# Mutating a nanobody against TREM2

The starting design is a nanobody modelled against human triggering receptor expressed on myeloid cells 2 (TREM2). Every structure here is computed, and each change in binding reflects a prediction of the interface, with nothing measured.

Target sequence: TGHNTTVFQGVAGQSLQVSCPYDSMKHWGRRKAWCRQLGEKGPCQRVVSTHNLWLLSFLRRWNGSTAITDDTLGGTLTITLRNLQPHDAGLYQCQSLHGSEADTLRKVLVEVLADPLGTKHHHHHH

Starting nanobody: QVQLVESGGGLVQAGGSLRLSCAASGFTFSLGDFWWYRQAPGKEREWVAAIEKGGGKTWYADSVKGRFTISRDNAKNTVYLQMNSLKPEDTAVYYCNVNYDDEYDDNGNYWGQGTQVTVSA

Predicted complex (target, then binder):
């Protein structure tokens, strides 16, 4: 599991975009989800999923500051984490859903870097 | 509208027990996967326990295994967290969270307001 994990780094307070490519024909007609992996062997808690009607998967769906949209013809699932916060850091999965089961499309490690402009702004206010 | 209301928190001495409740409304309870999280002062929120719909599978964070038990009562639309052998490091606000998959709206992740648990030495 470790060497299949893709790292995405973002800066606190900014947006981070995560892409998860997949074989569009293999996953044809399947909804997608973004979930947070809890513990190494624990469950993956769903954060957001694509529209219930598959033909509308291109519509952006939100849960809080996290959005998901699926380019089903091109085979790319896109996650947007807006206003990234330290607590957003962690291990996630992009998933393809079929029935009650989920296939992992990509394992993602999100890293959140401190905002250097916030610290520098305080120094410049002399 | 989906509502989760936690209760059962309080002040307890180390080694003691508390039972937290999470009363749920506004959705079909049996379709929900439920999660307990906690947040101590100055720390990031952390996952504690989970229970799948259907009343089957449960999971626990390593820090609480063997001491905490999550359960659900579908007749009362309530999820419980039984906390035994409490330690000062268990002091936190405990939050209930539900994921559910509604055919019409699957934004599907809702939080309660939390209940304070304080464990004194």
């Amino acid at each position: 599991t470790g060497h299949n994990t893709t790292v995405f780094q973002g800066v606190a307070g900014q947006s981070l975009q995560v892409s998860c490519p997949y074989d569009s024909m293999k996953h044809w007609g399947r909804r997608k989800a973004w979930c947070r992996q809890l513990g190494e062997k624990g469950p993956c808690q769903r954060v957001v999923s694509t529209h219930n009607l598959w033909l509308l998967s291109f519509l952006r769906r939100w849960n809080g500051s996290t959005a998901i949209t699926d380019d089903t013809l091109g085979g790319t699932l896109t996650i947007t984490l807006r206003n990234l916060q330290p607590h957003d850091a962690g291990l996630y999965q992009c998933q393809s859903l079929h029935g009650s089961e989920a296939d992992t499309l990509r394992k993602v490690l999100v890293e959140v870097l401190a905002d250097p402009l916030g610290t520098k702004h305080h120094h410049h206010h002399h | 509208q989906v509502q989760l209301v936690e209760s059962g928190g309080g002040l307890v001495q180390a080694g003691g027990s508390l039972r937290l409740s999470c009363a749920a409304s506004g959705f079909t309870f049996s379709l929900g996967d439920f999660w307990w999280y906690r947040q101590a002062p100055g720390k990031e929120r952390e996952w504690v326990a989970a229970i799948e719909k259907g009343g089957g599978k449960t999971w626990y964070a390593d820090s609480v295994k063997g001491r905490f038990t999550i359960s659900r009562d579908n007749a009362k639309n309530t999820v419980y967290l039984q906390m035994n052998s409490l330690k000062p490091e268990d002091t936190a606000v405990y939050y209930c969270n539900v994921n559910y998959d509604d055919e019409y709206d699957d934004n599907g992740n809702y939080w309660g307001q939390g209940t304070q648990v304080t464990v004194s030495a």

Residues are numbered sequentially along each chain, without an antibody numbering scheme.

The nanobody's W35 (CDR1), Y37 and W47 (framework) and W59 (CDR2) cover a patch formed by target L38, G42, P43 and Q45. Its Y37 and N97 hydrogen-bond to Q45, while the acidic CDR3 loop reaches target R31, R46, S49 and N52. Each variant is built on the best design so far and compared with it.

## Variant 1: D101N

In CDR3, D101 forms salt bridges with target R31 and R46. What happens with a neutral amide of similar shape?

Result: The variant ranks lower and is dropped. N101 hydrogen-bonds to R46, and binder W35 picks up target C44, but the salt bridges disappear. Their loss may matter in this particular design.

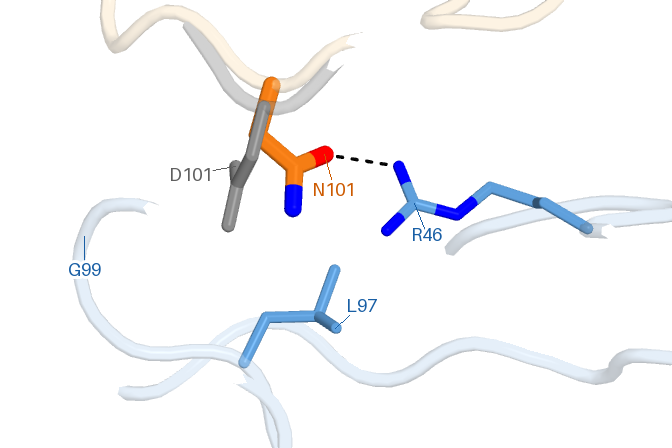
D101N near target R46, L97 and G99, with the old binder laid onto the new pose, the old side chain gray, the new one orange and target residues blue. In every panel, a dashed line is a polar contact in that particular model; the text goes by what most predictions agree on, which may be fewer bonds.

## Variant 2: N107Q

N107 in CDR3 only grazes target R61, W62 and N63. How does a longer amide fare?

Result: The modelled interface improves, and N107Q is carried forward. Q107 rests against target V48 and R61 and hydrogen-bonds to the backbone of S49. The extra methylene probably brings the amide within reach of that strand.

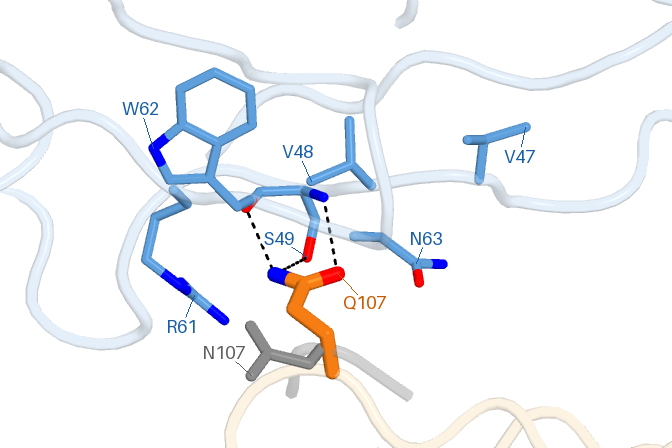
N107Q with target V48, S49, R61 and their neighbours.

## Variant 3: W35Y

W35 lies against target L38, P43 and Q45. What does a smaller aromatic ring do here?

Result: This variant is predicted to bind better and becomes the best design so far. Y35 retains L38 and Q45 while giving up P43. Added contact cannot explain the gain, but the smaller ring may fit more comfortably.

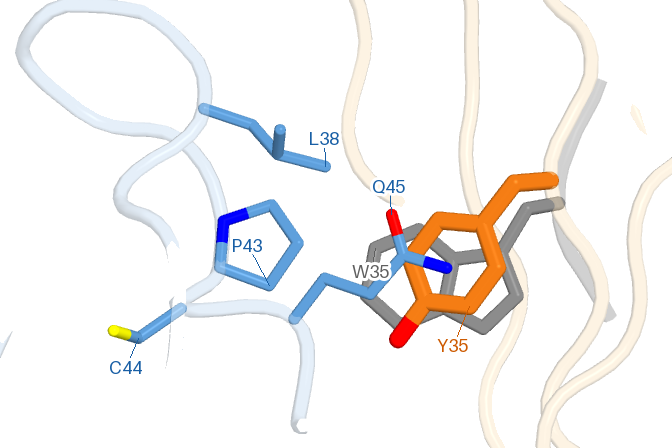
W35Y with target L38, P43, C44 and Q45.

## Variant 4: Y35K

Y35 now sits against target L38 and Q45. How does a flexible, positive lysine compare?

Result: The variant ranks far lower, so tyrosine stays. K35 touches the same residues, while binder N99 shifts its hydrogen bond from target Q45 to the R46 backbone. Lysine probably replaces a flat ring poorly and brings charge close to the nonpolar L38.

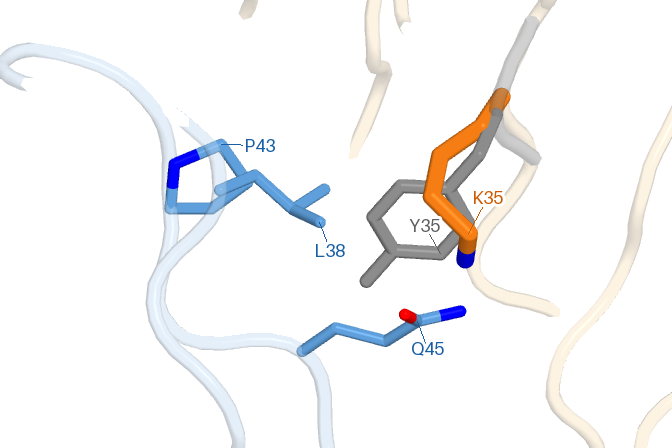
Y35K with target L38, P43 and Q45.

## Variant 5: Y35V/A50L/E103P

Y35 contacts target L38 and Q45, A50 in CDR2 meets P43, and E103 in CDR3 brushes N52. What follows from making all three nonpolar?

Result: The modelled interface deteriorates sharply, and the set is discarded. V35 reaches only Q45, L50 still meets P43, and P103 stays marginal. Binder N99 also loses its hydrogen bond to Q45. Uncovering L38 is a plausible cost, though no single mutation can be blamed.

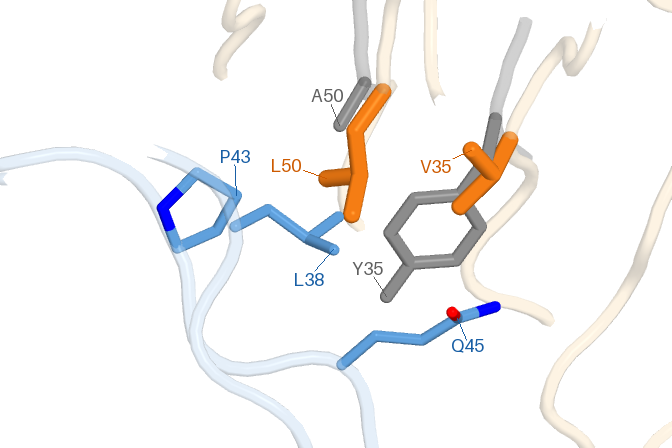
Y35V and A50L with target L38, P43 and Q45.

## Variant 6: Y35W/N99D/E103P

Y35 leans on target L38 and Q45, N99 in CDR3 touches and hydrogen-bonds to Q45, and E103 skims N52. How do tryptophan, aspartate and proline work together?

Result: The combination is predicted to diminish binding greatly and is not kept. W35 regains P43, and P103 remains peripheral. D99 leaves Q45 and makes only faint contact with R46. Either the larger ring or the departure from Q45 could contribute, as could the proline.

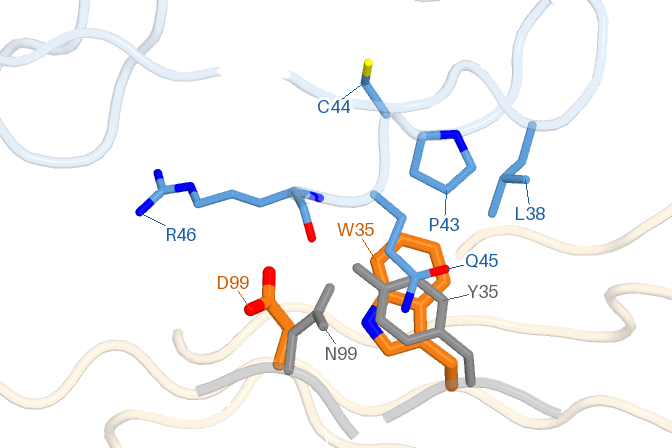
Y35W and N99D with target L38, P43, Q45 and R46.

## Variant 7: G55S/N99I/N109D

G55 in CDR2 has no consistent target contact. In CDR3, N99 hydrogen-bonds to target Q45, and N109 grazes N63. What do serine, isoleucine and aspartate bring to these positions?

Result: The modelled interaction gets stronger, and all three mutations are carried forward. S55 stays clear of the target, I99 lies against Q45 without the hydrogen bond, and D109 hydrogen-bonds to N63. Binder D105 also gains contact with target H51 and a salt bridge to R61. A better seated CDR3 may be responsible, but the credit belongs to the set.

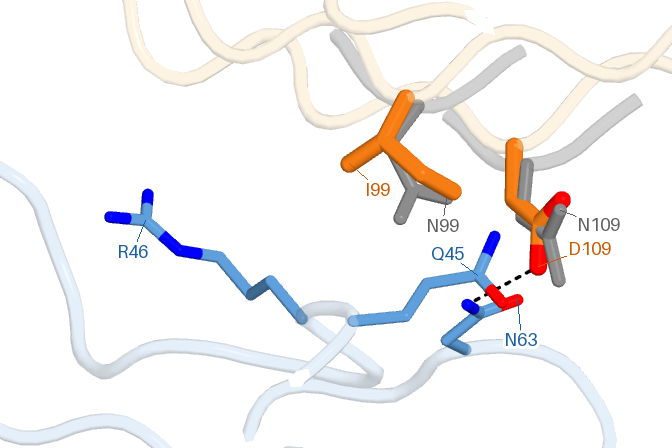
N99I and N109D with target Q45, R46 and N63.

## Variant 8: Y35D

The ring of Y35 covers target L38 and Q45. What is the effect of a short, acidic side chain?

Result: The variant ranks much lower and is rejected. The prediction settles on no reliable arrangement, so new contacts cannot be assigned. Aspartate probably offers too little surface and too much charge beside L38.

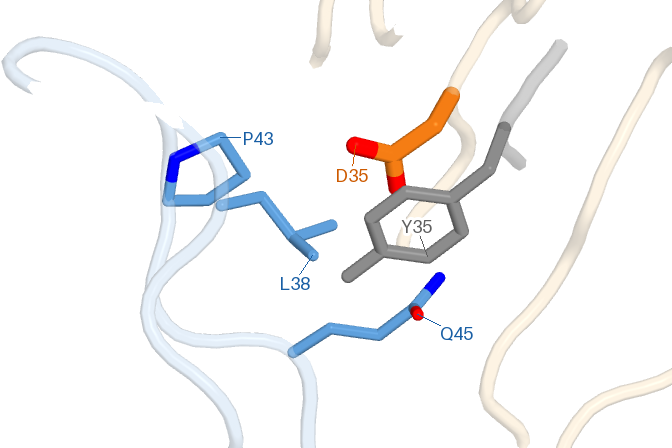
Y35D with target L38, P43 and Q45.

## Variant 9: W59Y

W59 in CDR2 rests on target G42 and P43. Does ring size matter here?

Result: The modelled interface is essentially unchanged, and W59 stays. Y59 touches the same residues. Glycine and proline present surfaces that suit an aromatic face, and either ring seems sufficient.

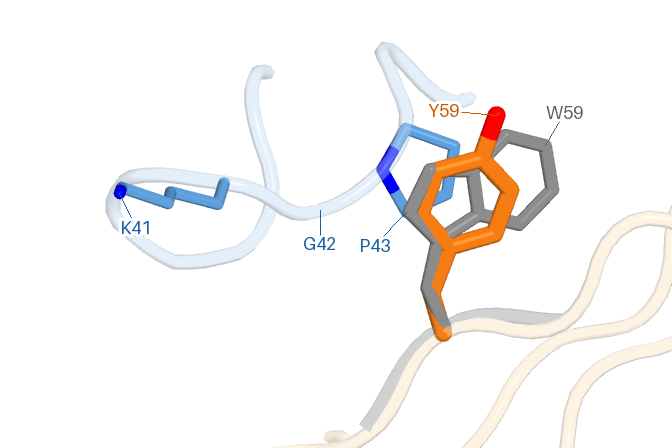
W59Y with target K41, G42 and P43.

## Variant 10: Y35W

Y35 still contacts target L38 and Q45. What happens when tryptophan returns on its own, with the revised CDR3 in place?

Result: The variant is predicted to bind far worse, and Y35 remains. W35 adds P43, but binder W47 loses target G42 and binder A50 loses P43. The bulkier ring may keep its neighbours from settling, so a residue can gain contact while the interface suffers.

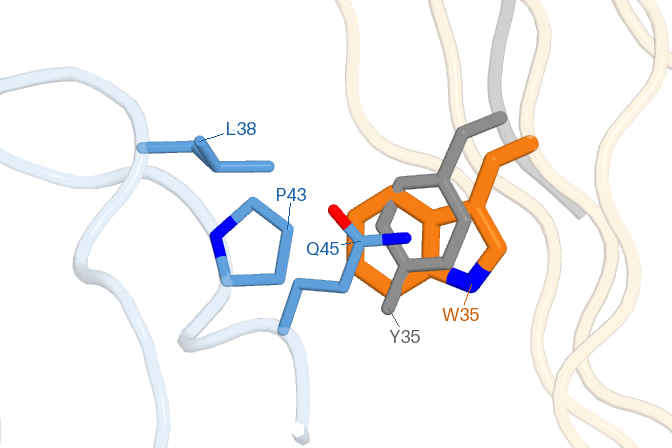
Y35W with target L38, P43 and Q45.

## Variant 11: Y35Q/N97K/Q107M

Y35 meets target L38 and Q45, and N97 in CDR3 hydrogen-bonds to Q45. Q107 touches V48 and now hydrogen-bonds to S49 and R61. How does the interface respond when all three change?

Result: The modelled interaction gets much weaker, and the mutations are dropped. Q35 hydrogen-bonds to Q45 but leaves L38, and K97 has no lasting contact. M107 spreads across target R46, V48, S49, R61 and N63, with a backbone hydrogen bond to W62. Binder D101 also loses its salt bridge to R46. The missing ring at 35 fits earlier results, but these effects cannot be separated.

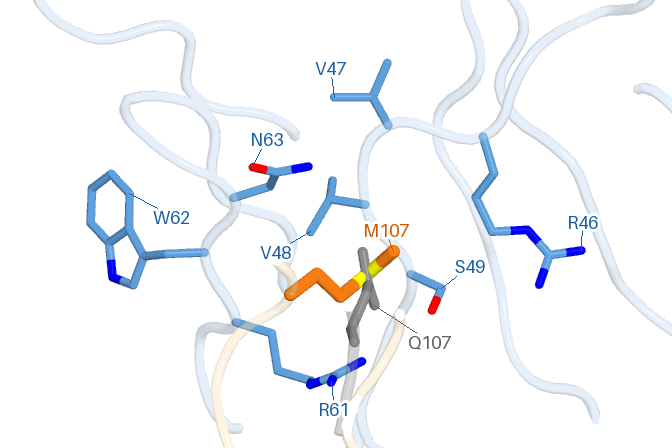
Q107M with target R46, V48, S49, R61, W62 and N63.

## Variant 12: D101S

D101 pairs with target R31 and R46 and now hydrogen-bonds to S49. What does a small, neutral serine change?

Result: The variant ranks about level, and D101 is retained. S101 scarcely reaches R46, and binder D105 loses target H51. The salt bridges appear dispensable here, unlike what D101N suggested. The revised CDR3 may provide other support, but the contacts do not settle the difference.

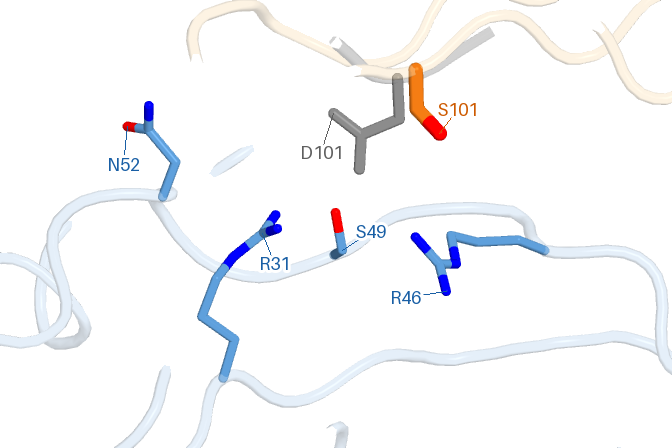
D101S with target R31, R46, S49 and N52.

## Variant 13: I99K

I99 lies against target Q45. How does lysine behave in its place?

Result: I99K is predicted to diminish binding and is set aside. K99 still touches Q45, and binder W47 gains target G39, but binder D62 comes close to the similarly charged target E40. That repulsion, or an unwelcome charge at 99, may explain the decline.

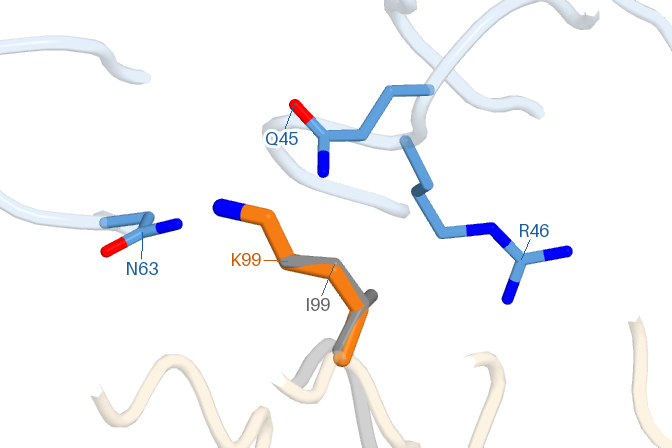
I99K with target Q45, R46 and N63.

## Variant 14: N97S/D105S/D109T

In CDR3, N97 hydrogen-bonds to target Q45, D105 touches H51 and pairs with R61, and D109 hydrogen-bonds to N63. What happens with hydroxyl side chains at all three?

Result: Predicted binding holds about steady, and the set is not adopted. S97 loses Q45, S105 hydrogen-bonds to R61 through its backbone, and T109 retains N63. Binder D101 loses its salt bridge to R46, while binder D106 gains contact and a hydrogen bond with target W62. The loop seems able to trade one set of polar contacts for another.

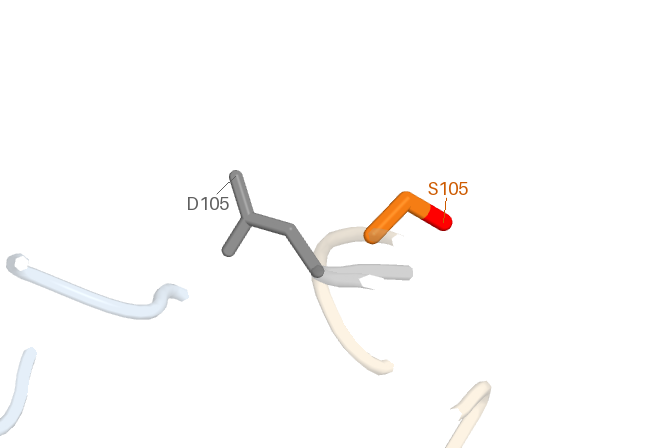
D105S, with the old binder laid onto the new pose and no target residue close enough to draw.

## Variant 15: D106T

D106 in CDR3 now only brushes target N52. What difference does threonine make?

Result: The ranking hardly moves, so D106 stays. T106 grazes target R61, and binder Q107 loses a hydrogen bond to S49. Position 106 is probably too peripheral in this design to matter much.

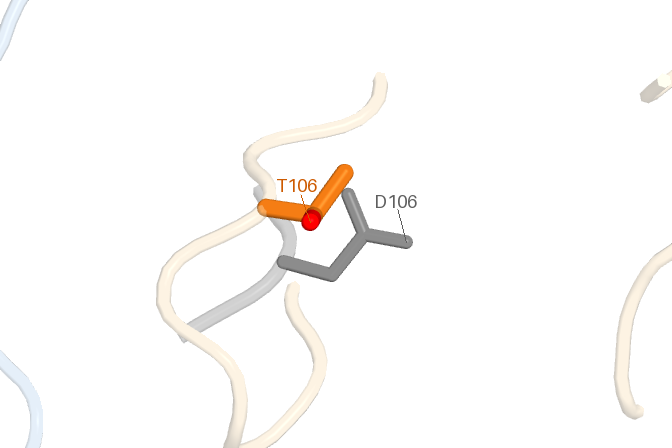
D106T, with no target residue close enough to draw.

## Variant 16: I99D

I99 contacts target Q45, next to the positive R46. How does an acidic residue fare here?

Result: The modelled interface deteriorates severely, and I99 is kept. D99 touches R46 instead of Q45, without forming a salt bridge. Binder D105 loses target H51, and binder D109 loses its hydrogen bond to N63. Together with I99K, this suggests that either charge is poorly accommodated at 99.

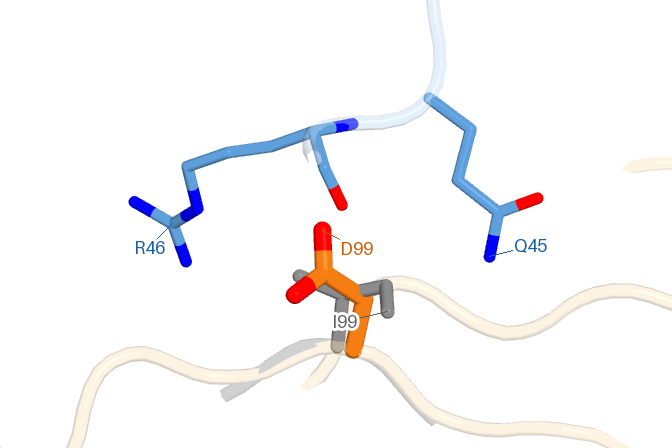
I99D with target Q45 and R46.

## Variant 17: D101W

D101 engages target R31, R46 and S49. What comes of replacing it with a large aromatic residue?

Result: The modelled interaction is about as strong as before, and D101 remains. W101 lies against R46 without the polar bonds, and binder D102 loses its backbone hydrogen bond to target N52. As with serine, this position appears tolerant in the current design.

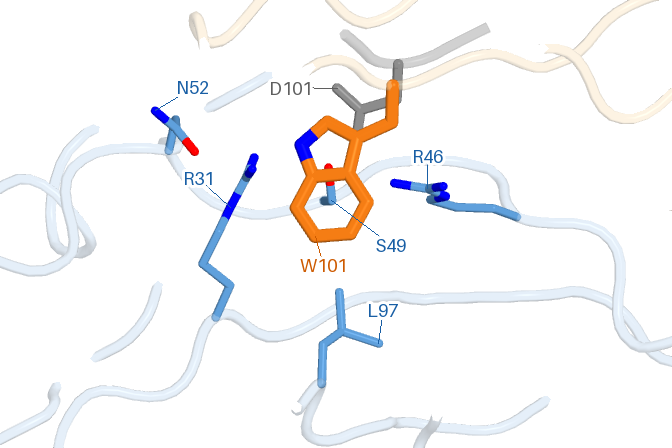
D101W with target R31, R46, S49, N52 and L97.

## The final design

The best design overall is variant 7, carrying W35Y, G55S, N99I, N107Q and N109D. It ranks far higher than the start, and its interface is predicted with confidence.

Final nanobody: QVQLVESGGGLVQAGGSLRLSCAASGFTFSLGDFYWYRQAPGKEREWVAAIEKGSGKTWYADSVKGRFTISRDNAKNTVYLQMNSLKPEDTAVYYCNVIYDDEYDDQGDYWGQGTQVTVSA

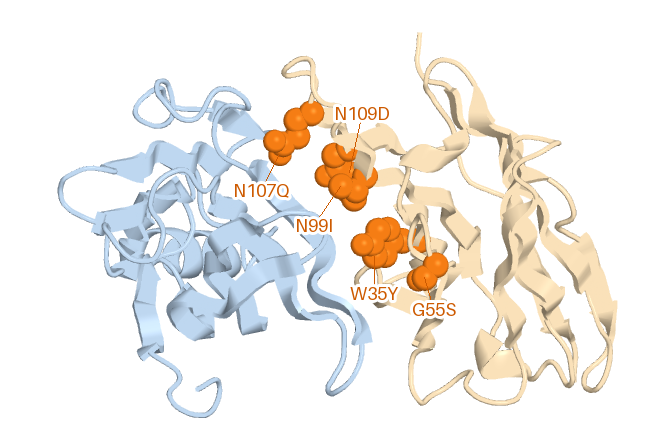
The whole final complex, with the target pale blue, the binder pale orange and side chains that differ from the start as orange spheres.

## What this target wants from a binder

The predictions favor aromatic cover over target L38, G42, P43 and Q45. Binder position 35 is especially selective: tyrosine does best, while tryptophan, lysine and aspartate all rank lower. Position 59 accepts tryptophan or tyrosine. Binder Y37 and W47 complete this patch, though neither is mutated here.

In CDR3, the predictions favor an uncharged residue at 99, such as isoleucine against target Q45, and glutamine at 107 to reach target V48, S49 and R61. At 109, aspartate or threonine can hydrogen-bond to target N63, although neither is tested alone. Positions 101 and 106 appear flexible in the final design, so salt bridges to target R31 and R46 look optional there. The main things to avoid are charge at 35 or 99 and any ring at 35 large enough to displace its neighbours.